Client: The target is the RNA-binding protein Hfq: MSNQASVQDEFLQALLKGKTPASVYLINGIRLSGQVASFDSYVVLLESPSGHQMVFKHAISTVMPSTGERAPRSLPNAEDNRARTSRA

The starting minibinder is: SSVVLSERERRFLEESVAALRIAHKFLREGREREFLEIAESFVRIQRSLGMSLRELKMFLAGLRYARRKRGEEFSPEEARRAMLEALRQ

Modelled complex:
């Protein structure tokens, strides 16, 4: 569990414990979906109705929970709230 | 002769061993379908990121090792050795 204490690993741990559906974005733009079933220093195992997928960590760009019904603008990665204010 | 790995190939080796160790647990539980799913997905994703022929050879040798060890413990050292040996054509 405890690799190099990255923010990514913190999300993986939370997703594992909560059995939260997640989206895993790869550095080449591919998106994978499923629940985190386990992970270690090198890989993440995702489980979904379509089967198991093994992803290696260094190919992951972003991991985030899947909200399903609506995308949370919550990722105030800055743009949503401040960048668009009133430009219209 | 000795085998020399690039930094990328060394990381691929470590990731392959980690993936196969996890997959092997399913194999020991008699869950060969899940074992194959994990192996296939690993290869598919690696190919989408430019997996080389040398890397594929290593992974396939590790996969064969894992299958031979269906009833035994998975040894990361033995798996790595099998994978490196595959490059000594």
């Amino acid at each position: 569990m405890s690799n190099q204490a990255s923010v990514q690993d913190e999300f993986l741990q939370a997703l594992l414990k909560g059995k939260t559906p997640a989206s895993v974005y790869l550095i080449n733009g591919i998106r994978l979906s499923g629940q985190v079933a386990s992970f270690d220093s090198y890989v993440v195992l995702l489980e979904s109705p379509s089967g198991h997928q093994m992803v290696f960590k260094h190919a992951i760009s972003t991991v985030m929970p899947s909200t399903g019904e609506r995308a949370p603008r919550s990722l105030p990665n800055a743009e949503d709230n401040r960048a668009r204010t009133s430009r219209a | 002769s000795s085998v020399v790995l690039s930094e990328r190939e060394r990381r691929f080796l470590e990731e392959s061993v980690a993936a196969l160790r996890i997959a092997h647990k399913f194999l020991r539980e008699g869950r060969e379908r899940e074992f194959l799913e994990i192996a296939e997905s690993f290869v598919r994703i690696q190919r989408s990121l430019g997996m080389s022929l040398r890397e594929l050879k290593m992974f396939l040798a590790g996969l064969r090792y894992a299958r031979r060890k269906r009833g035994e413990e998975f040894s990361p050292e033995e798996a790595r050795r099998a994978m490196l040996e595959a490059l000594r054509q």

Consultant: Every structure and every effect on binding discussed here is a computed prediction, not a measurement.

Client: What happens with Ile38 to Thr, in the binder's second helix?

Consultant: It is predicted to be tolerated, without a gain, so the starting sequence remains the working design. Ile38 lies against the target's Leu45, His52 and Met54, while the smaller threonine reaches only Met54. New contacts from binder Ile22 to target Asp40 and Val43 may compensate.

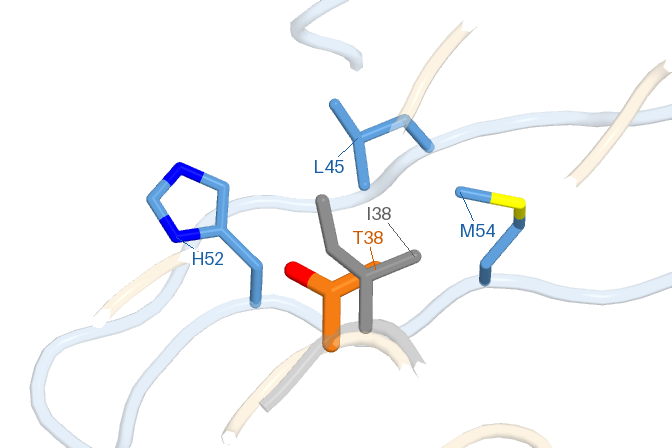
Ile38 to Thr, with the old side chain gray, the new one orange, and target Leu45, His52 and Met54 blue. Only one of the repeated predictions is pictured each time, with dashes for its possible hydrogen bonds; a bond that most other predictions lack is treated as absent in the text.

Client: And Ala18 to Ser, in the first helix?

Consultant: This is expected to help, and it joins the working design. Alanine rests on the target's Tyr42, whereas serine touches Val43 and hydrogen bonds to Asp40. Giving that carboxylate a hydroxyl partner is a plausible source of the gain.

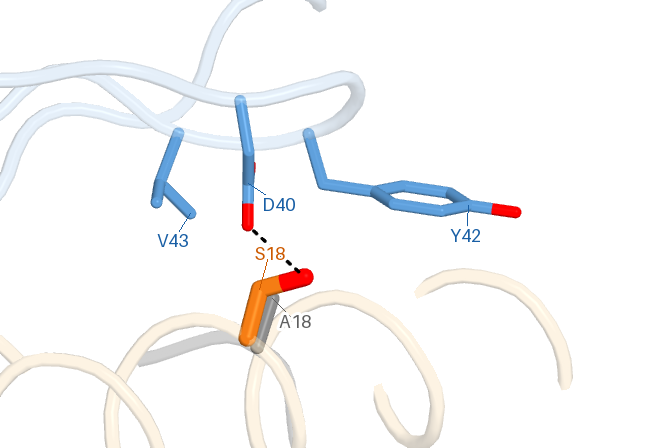
Ala18 to Ser, beside target Asp40, Tyr42 and Val43.

Client: What about Ser18 to Val with Ile45 to Lys, one in each helix?

Consultant: That variant is a far poorer predicted binder. It has no reliable placement on Hfq, so its contacts are unknown. Valine lacks the hydroxyl that bonds to target Asp40, and lysine puts a charge where isoleucine meets target Phe56. Either could be responsible.

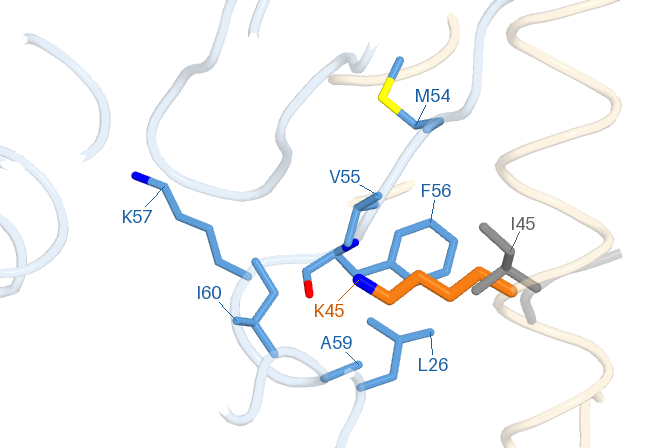
Ile45 to Lys, overlaid on the earlier pose, near target residues including Met54, Val55 and Phe56.

Client: Suppose the second helix takes Ser41 to Gly and Ile45 to Arg.

Consultant: The pair ranks far lower, with no dependable bound structure. Ser41 normally touches the target's Gln53 and hydrogen bonds to its Met54 backbone. Glycine cannot make that side-chain bond and tends to loosen helices, while arginine again puts a charge at hydrophobic position 45. Their effects cannot be separated.

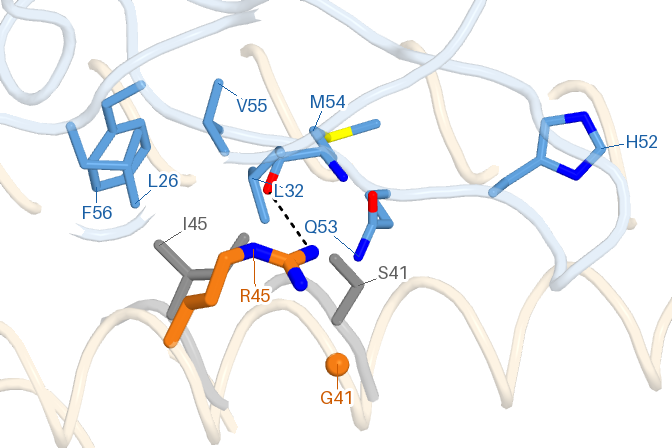
Ser41 to Gly and Ile45 to Arg, with target residues including Gln53, Met54 and Phe56.

Client: How does Glu14 to Leu, in the first helix, fare?

Consultant: It gives a better predicted binder and is carried forward. Both side chains lie against the target's Tyr42, but leucine probably offers the aromatic ring a more suitable nonpolar surface. The gain comes even though binder Ser18 loses touch with target Val43.

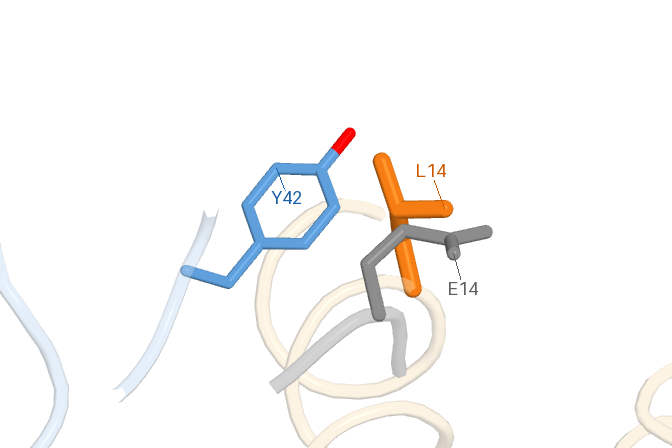
Glu14 to Leu, next to target Tyr42.

Client: What of Arg21 to Met in the first helix, plus Phe42 to Asn in the second?

Consultant: Together they are expected to hurt. Methionine gives up arginine's salt bridge to target Asp40 and finds no lasting partner. Phe42 covers the target's Met54 and Phe56, while the polar asparagine keeps only Phe56. The lost charge pair, the reduced packing or both could matter.

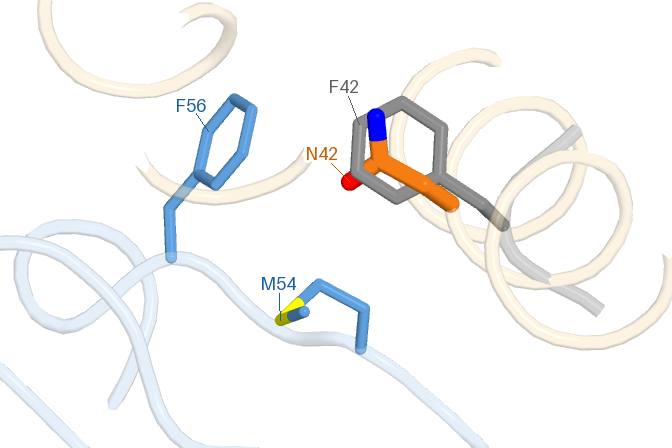
Phe42 to Asn, with target Met54 and Phe56.

Client: And Leu14 to Glu with Ile22 to Glu, both in the first helix?

Consultant: This is expected to be a much weaker binder. Position 14 undoes an earlier gain and now only grazes target Tyr42. Position 22 trades hydrophobic contact with target Met54 for a negative charge near target Asp40, so repulsion probably adds to the cost.

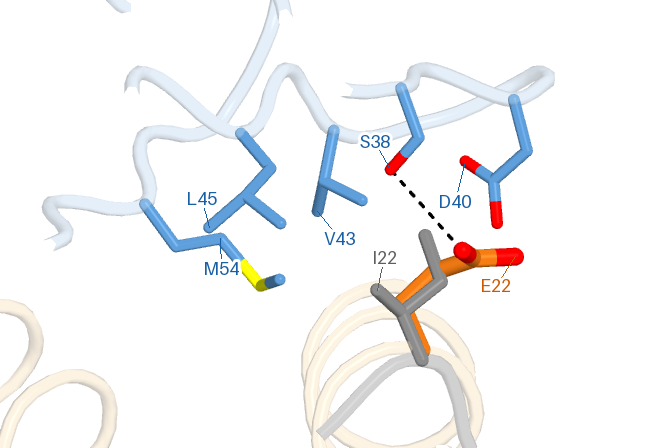
Ile22 to Glu, among target residues including Asp40, Leu45 and Met54.

Client: What does Phe42 to Met do alone?

Consultant: It ranks about level with the working design and is not adopted. Methionine still reaches the target's Met54 and Phe56, which suggests that a flexible nonpolar side chain can stand in for the aromatic ring.

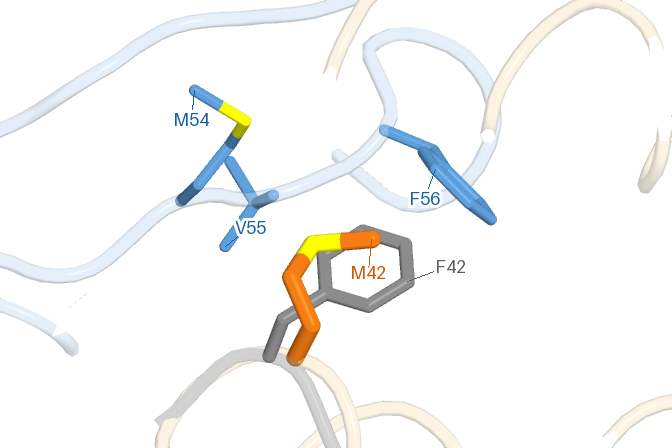
Phe42 to Met, alongside target Met54, Val55 and Phe56.

Client: How about Phe26 to Asp, in the first helix?

Consultant: That replacement is predicted to be severely damaging. Phe26 sits against the target's Leu45 and His52, and with aspartate no trustworthy complex emerges. A short, charged side chain is presumably a poor cover for the patch beneath that ring.

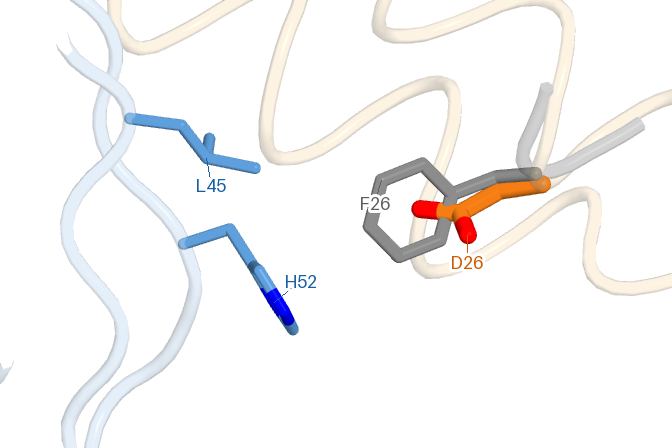
Phe26 to Asp, superimposed on the earlier pose, with target Leu45 and His52.

Client: And Phe26 to Met, combined with Arg31 to Val in the loop between those helices?

Consultant: The variant ranks far lower, and its position on Hfq is uncertain. Arg31 only brushes target His52, so losing the ring's contact with target Leu45 and His52 is the more obvious suspect. However, valine could also disturb the binder's loop, and neither replacement is examined alone.

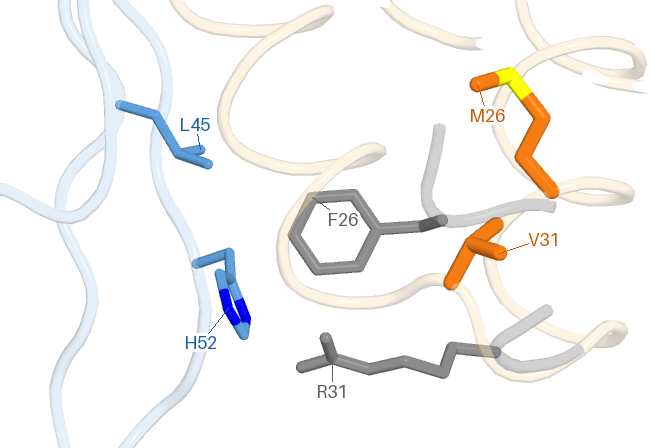
Phe26 to Met and Arg31 to Val, overlaid on the earlier pose, by target Leu45 and His52.

Client: What follows from Ala19 to Asp, in the first helix?

Consultant: It is expected to hurt badly. Alanine nestles against target Met54, while aspartate holds no steady contact. The binder shifts, its Leu14 leaving target Tyr42 and its Glu15 leaving target Phe56 and His58. The cost of burying a charge would explain that movement.

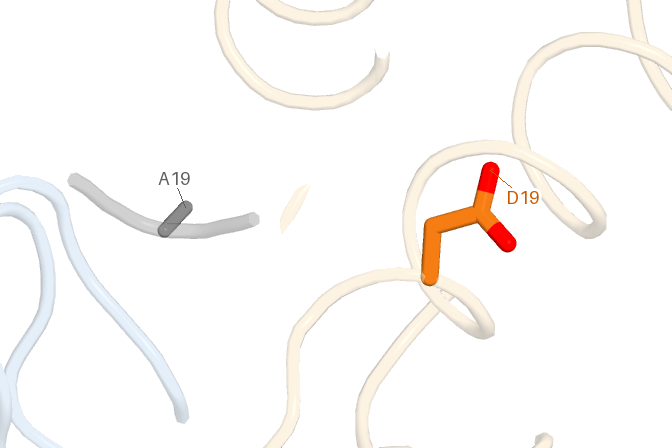
Ala19 to Asp, with the old binder superimposed on the new pose.

Client: What about Glu15 to Arg, in the first helix, with Phe42 to Tyr?

Consultant: The result is a poorer predicted binder. Arginine lies along the target's Tyr42, Phe56 and His58, but lacks glutamate's hydrogen bond to His58. Tyrosine keeps position 42's partners while adding a polar hydroxyl, and binder Phe12 loses target Phe56. The contacts do not single out a cause.

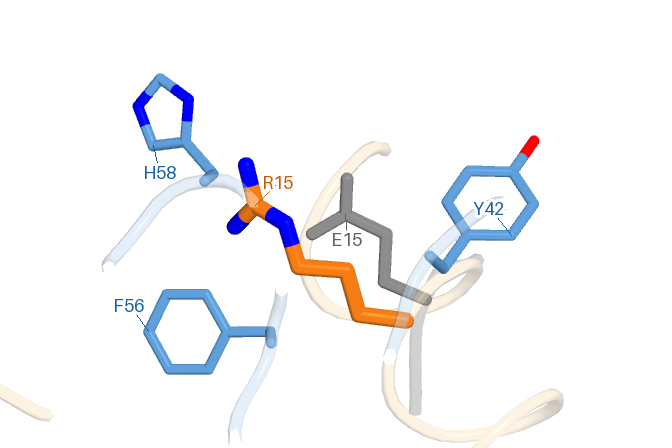
Glu15 to Arg, near target Tyr42, Phe56 and His58.

Client: And Leu49 to Ala, in the second helix?

Consultant: A much weaker binder is expected. Leucine fits against Ile27 and Asn28 in a target loop, whereas alanine scarcely reaches Asn28. Binder Ser48 also loses a hydrogen bond to that asparagine, so leucine's bulk seems to secure this edge of the interface.

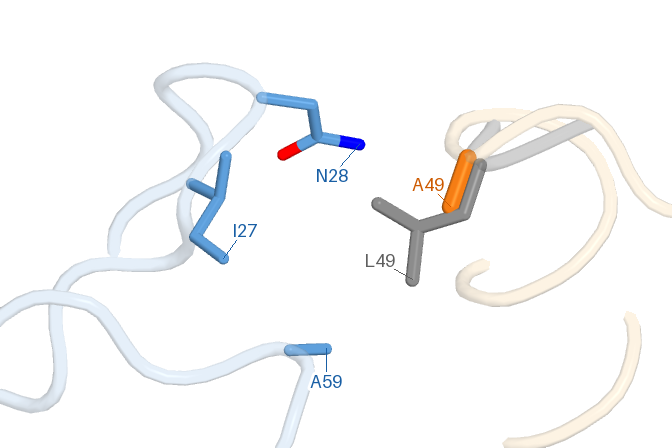
Leu49 to Ala, with target Ile27, Asn28 and Ala59.

Client: How do Glu15 to Ala and Phe42 to Ala fare together?

Consultant: They are predicted to be advantageous, and both enter the working design. Ala15 keeps target Phe56 but gives up Tyr42 and the His58 hydrogen bond, while Ala42 still touches target Met54 and Phe56. Binder Ser18 regains target Val43, and binder Ser41 switches its hydrogen bond from the backbone of target His52 to that of Met54. Small, helix-favoring residues may let the helices settle more snugly, though neither replacement can take the credit alone.

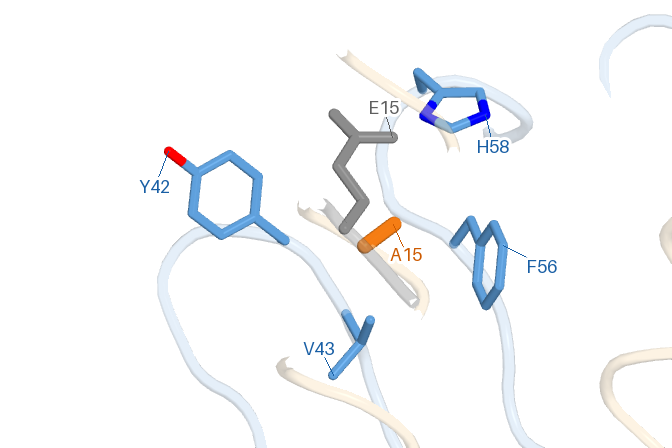
Glu15 to Ala, beside target Tyr42, Val43, Phe56 and His58.

Client: What does Ala19 to Ser do?

Consultant: It is predicted to be tolerated, and alanine stays. Serine preserves the contact with target Met54. Unlike aspartate, it is uncharged and hardly larger than alanine, which probably lets it fit.

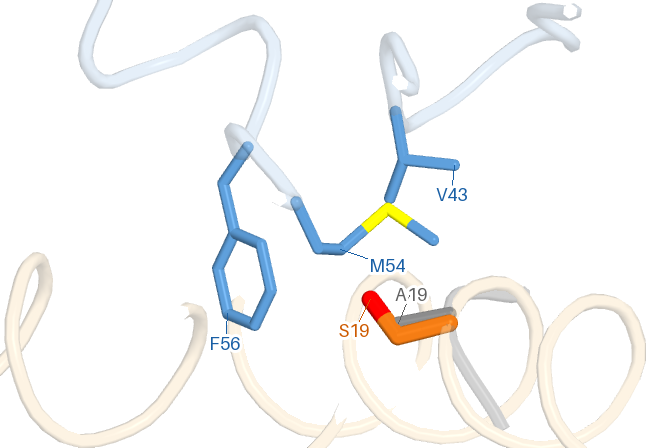
Ala19 to Ser, near target Val43, Met54 and Phe56.

Client: And Ser18 to Gln?

Consultant: The ranking is essentially unchanged, so serine is retained. Glutamine rests against the target's Asp40, Tyr42 and Val43 without serine's hydrogen bond to Asp40. Its larger surface may make up the difference, so that bond appears dispensable here.

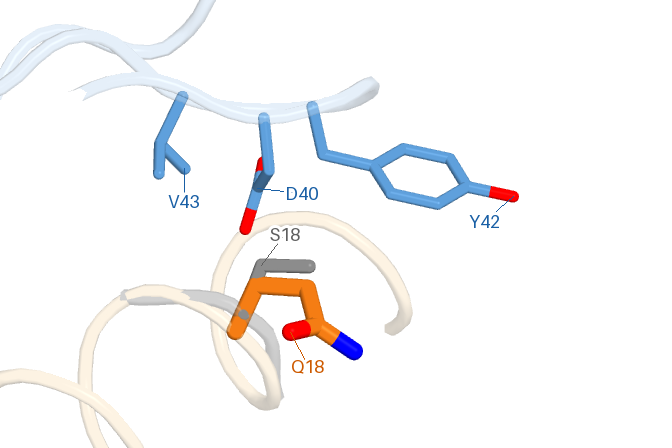
Ser18 to Gln, with target Asp40, Tyr42 and Val43.

Client: What about Arg11 to Val and Phe26 to Tyr, toward opposite ends of the first helix?

Consultant: This is an equally good predicted binder, and neither replacement is kept. Valine settles against target His58, which arginine only skims. Tyrosine maintains the contacts with target Leu45 and His52, consistent with an aromatic ring suiting position 26.

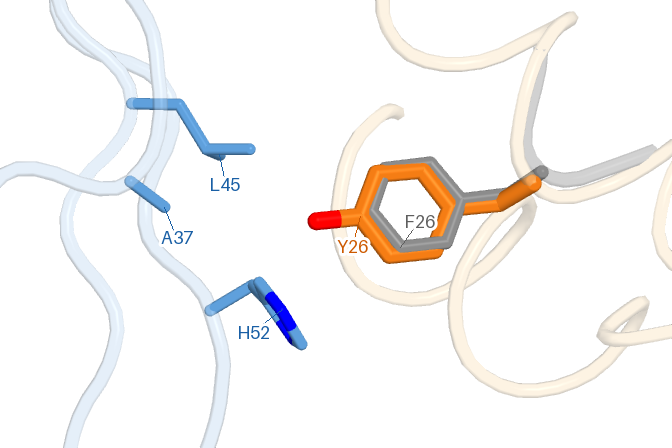
Phe26 to Tyr, by target Ala37, Leu45 and His52.

Client: How does Ser16 to Asp, in the first helix, turn out?

Consultant: It is expected neither to help nor to hurt, and the working design stands. Both residues make only glancing contact with target Phe56, so the charge can probably remain exposed to water.

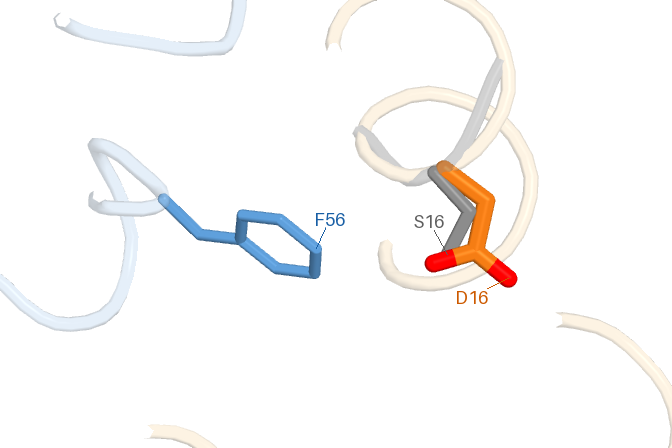
Ser16 to Asp, near target Phe56.

Client: And Ala19 to Thr?

Consultant: It ranks about the same and is not carried forward. Threonine keeps the contact with target Met54, although binder Ser18 loses target Tyr42. There seems to be room for a small, neutral branched residue, but no benefit from it.

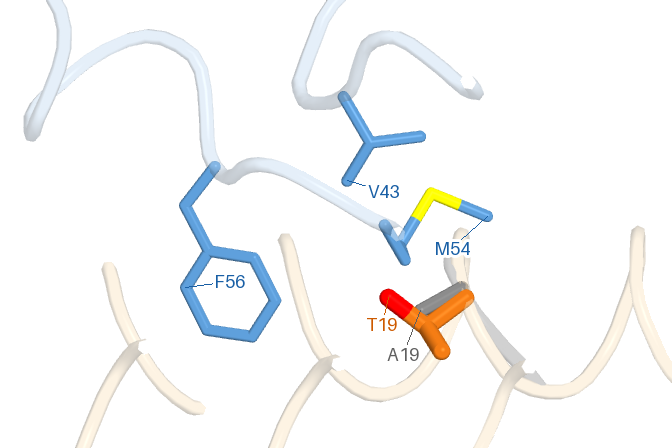
Ala19 to Thr, with the old binder overlaid on the new pose, near target Val43, Met54 and Phe56.

Client: Which design is best overall?

Consultant: The one combining Glu14 to Leu, Glu15 to Ala, Ala18 to Ser and Phe42 to Ala. It is a far better predicted binder than the start, with a confidently modelled interface.

Its sequence is: SSVVLSERERRFLLASVSALRIAHKFLREGREREFLEIAESAVRIQRSLGMSLRELKMFLAGLRYARRKRGEEFSPEEARRAMLEALRQ

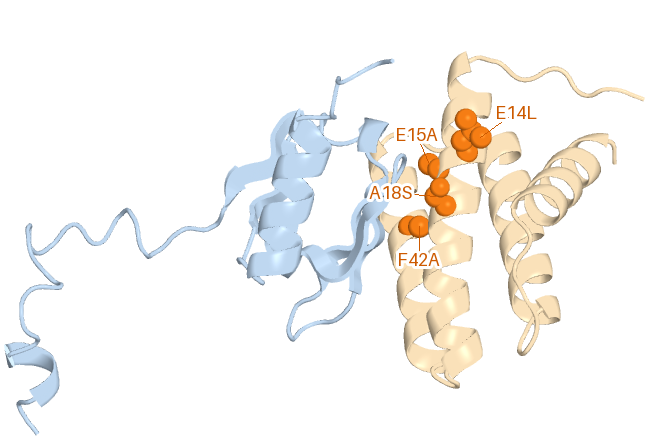
The final complex, with Hfq pale blue, the binder pale orange and the side chains that differ from the start as orange spheres.

Client: So what does Hfq want from a binder?

Consultant: The predictions favor two helices laying a largely nonpolar face across the target's strands, around Leu45, Met54 and Phe56. At the edges they favor bulk: an aromatic ring at binder position 26 for target Leu45 and His52, leucine at 49 for the target's Ile27 and Asn28 loop, and leucine at 14 for target Tyr42.

Near target Met54 and Phe56, small side chains do well, with alanines paired at binder positions 15 and 42, and alanine, serine or threonine at 19. Beside target Asp40, the predictions favor serine or glutamine at binder position 18. Binder Arg21, Ile22, Ser41 and Ile45 seem worth keeping, although the evidence comes only from paired replacements.

The predictions argue against aspartate at binder positions 19 and 26, against trimming Leu49 to alanine and, less certainly, against glutamate at 22 or a positive charge at 45.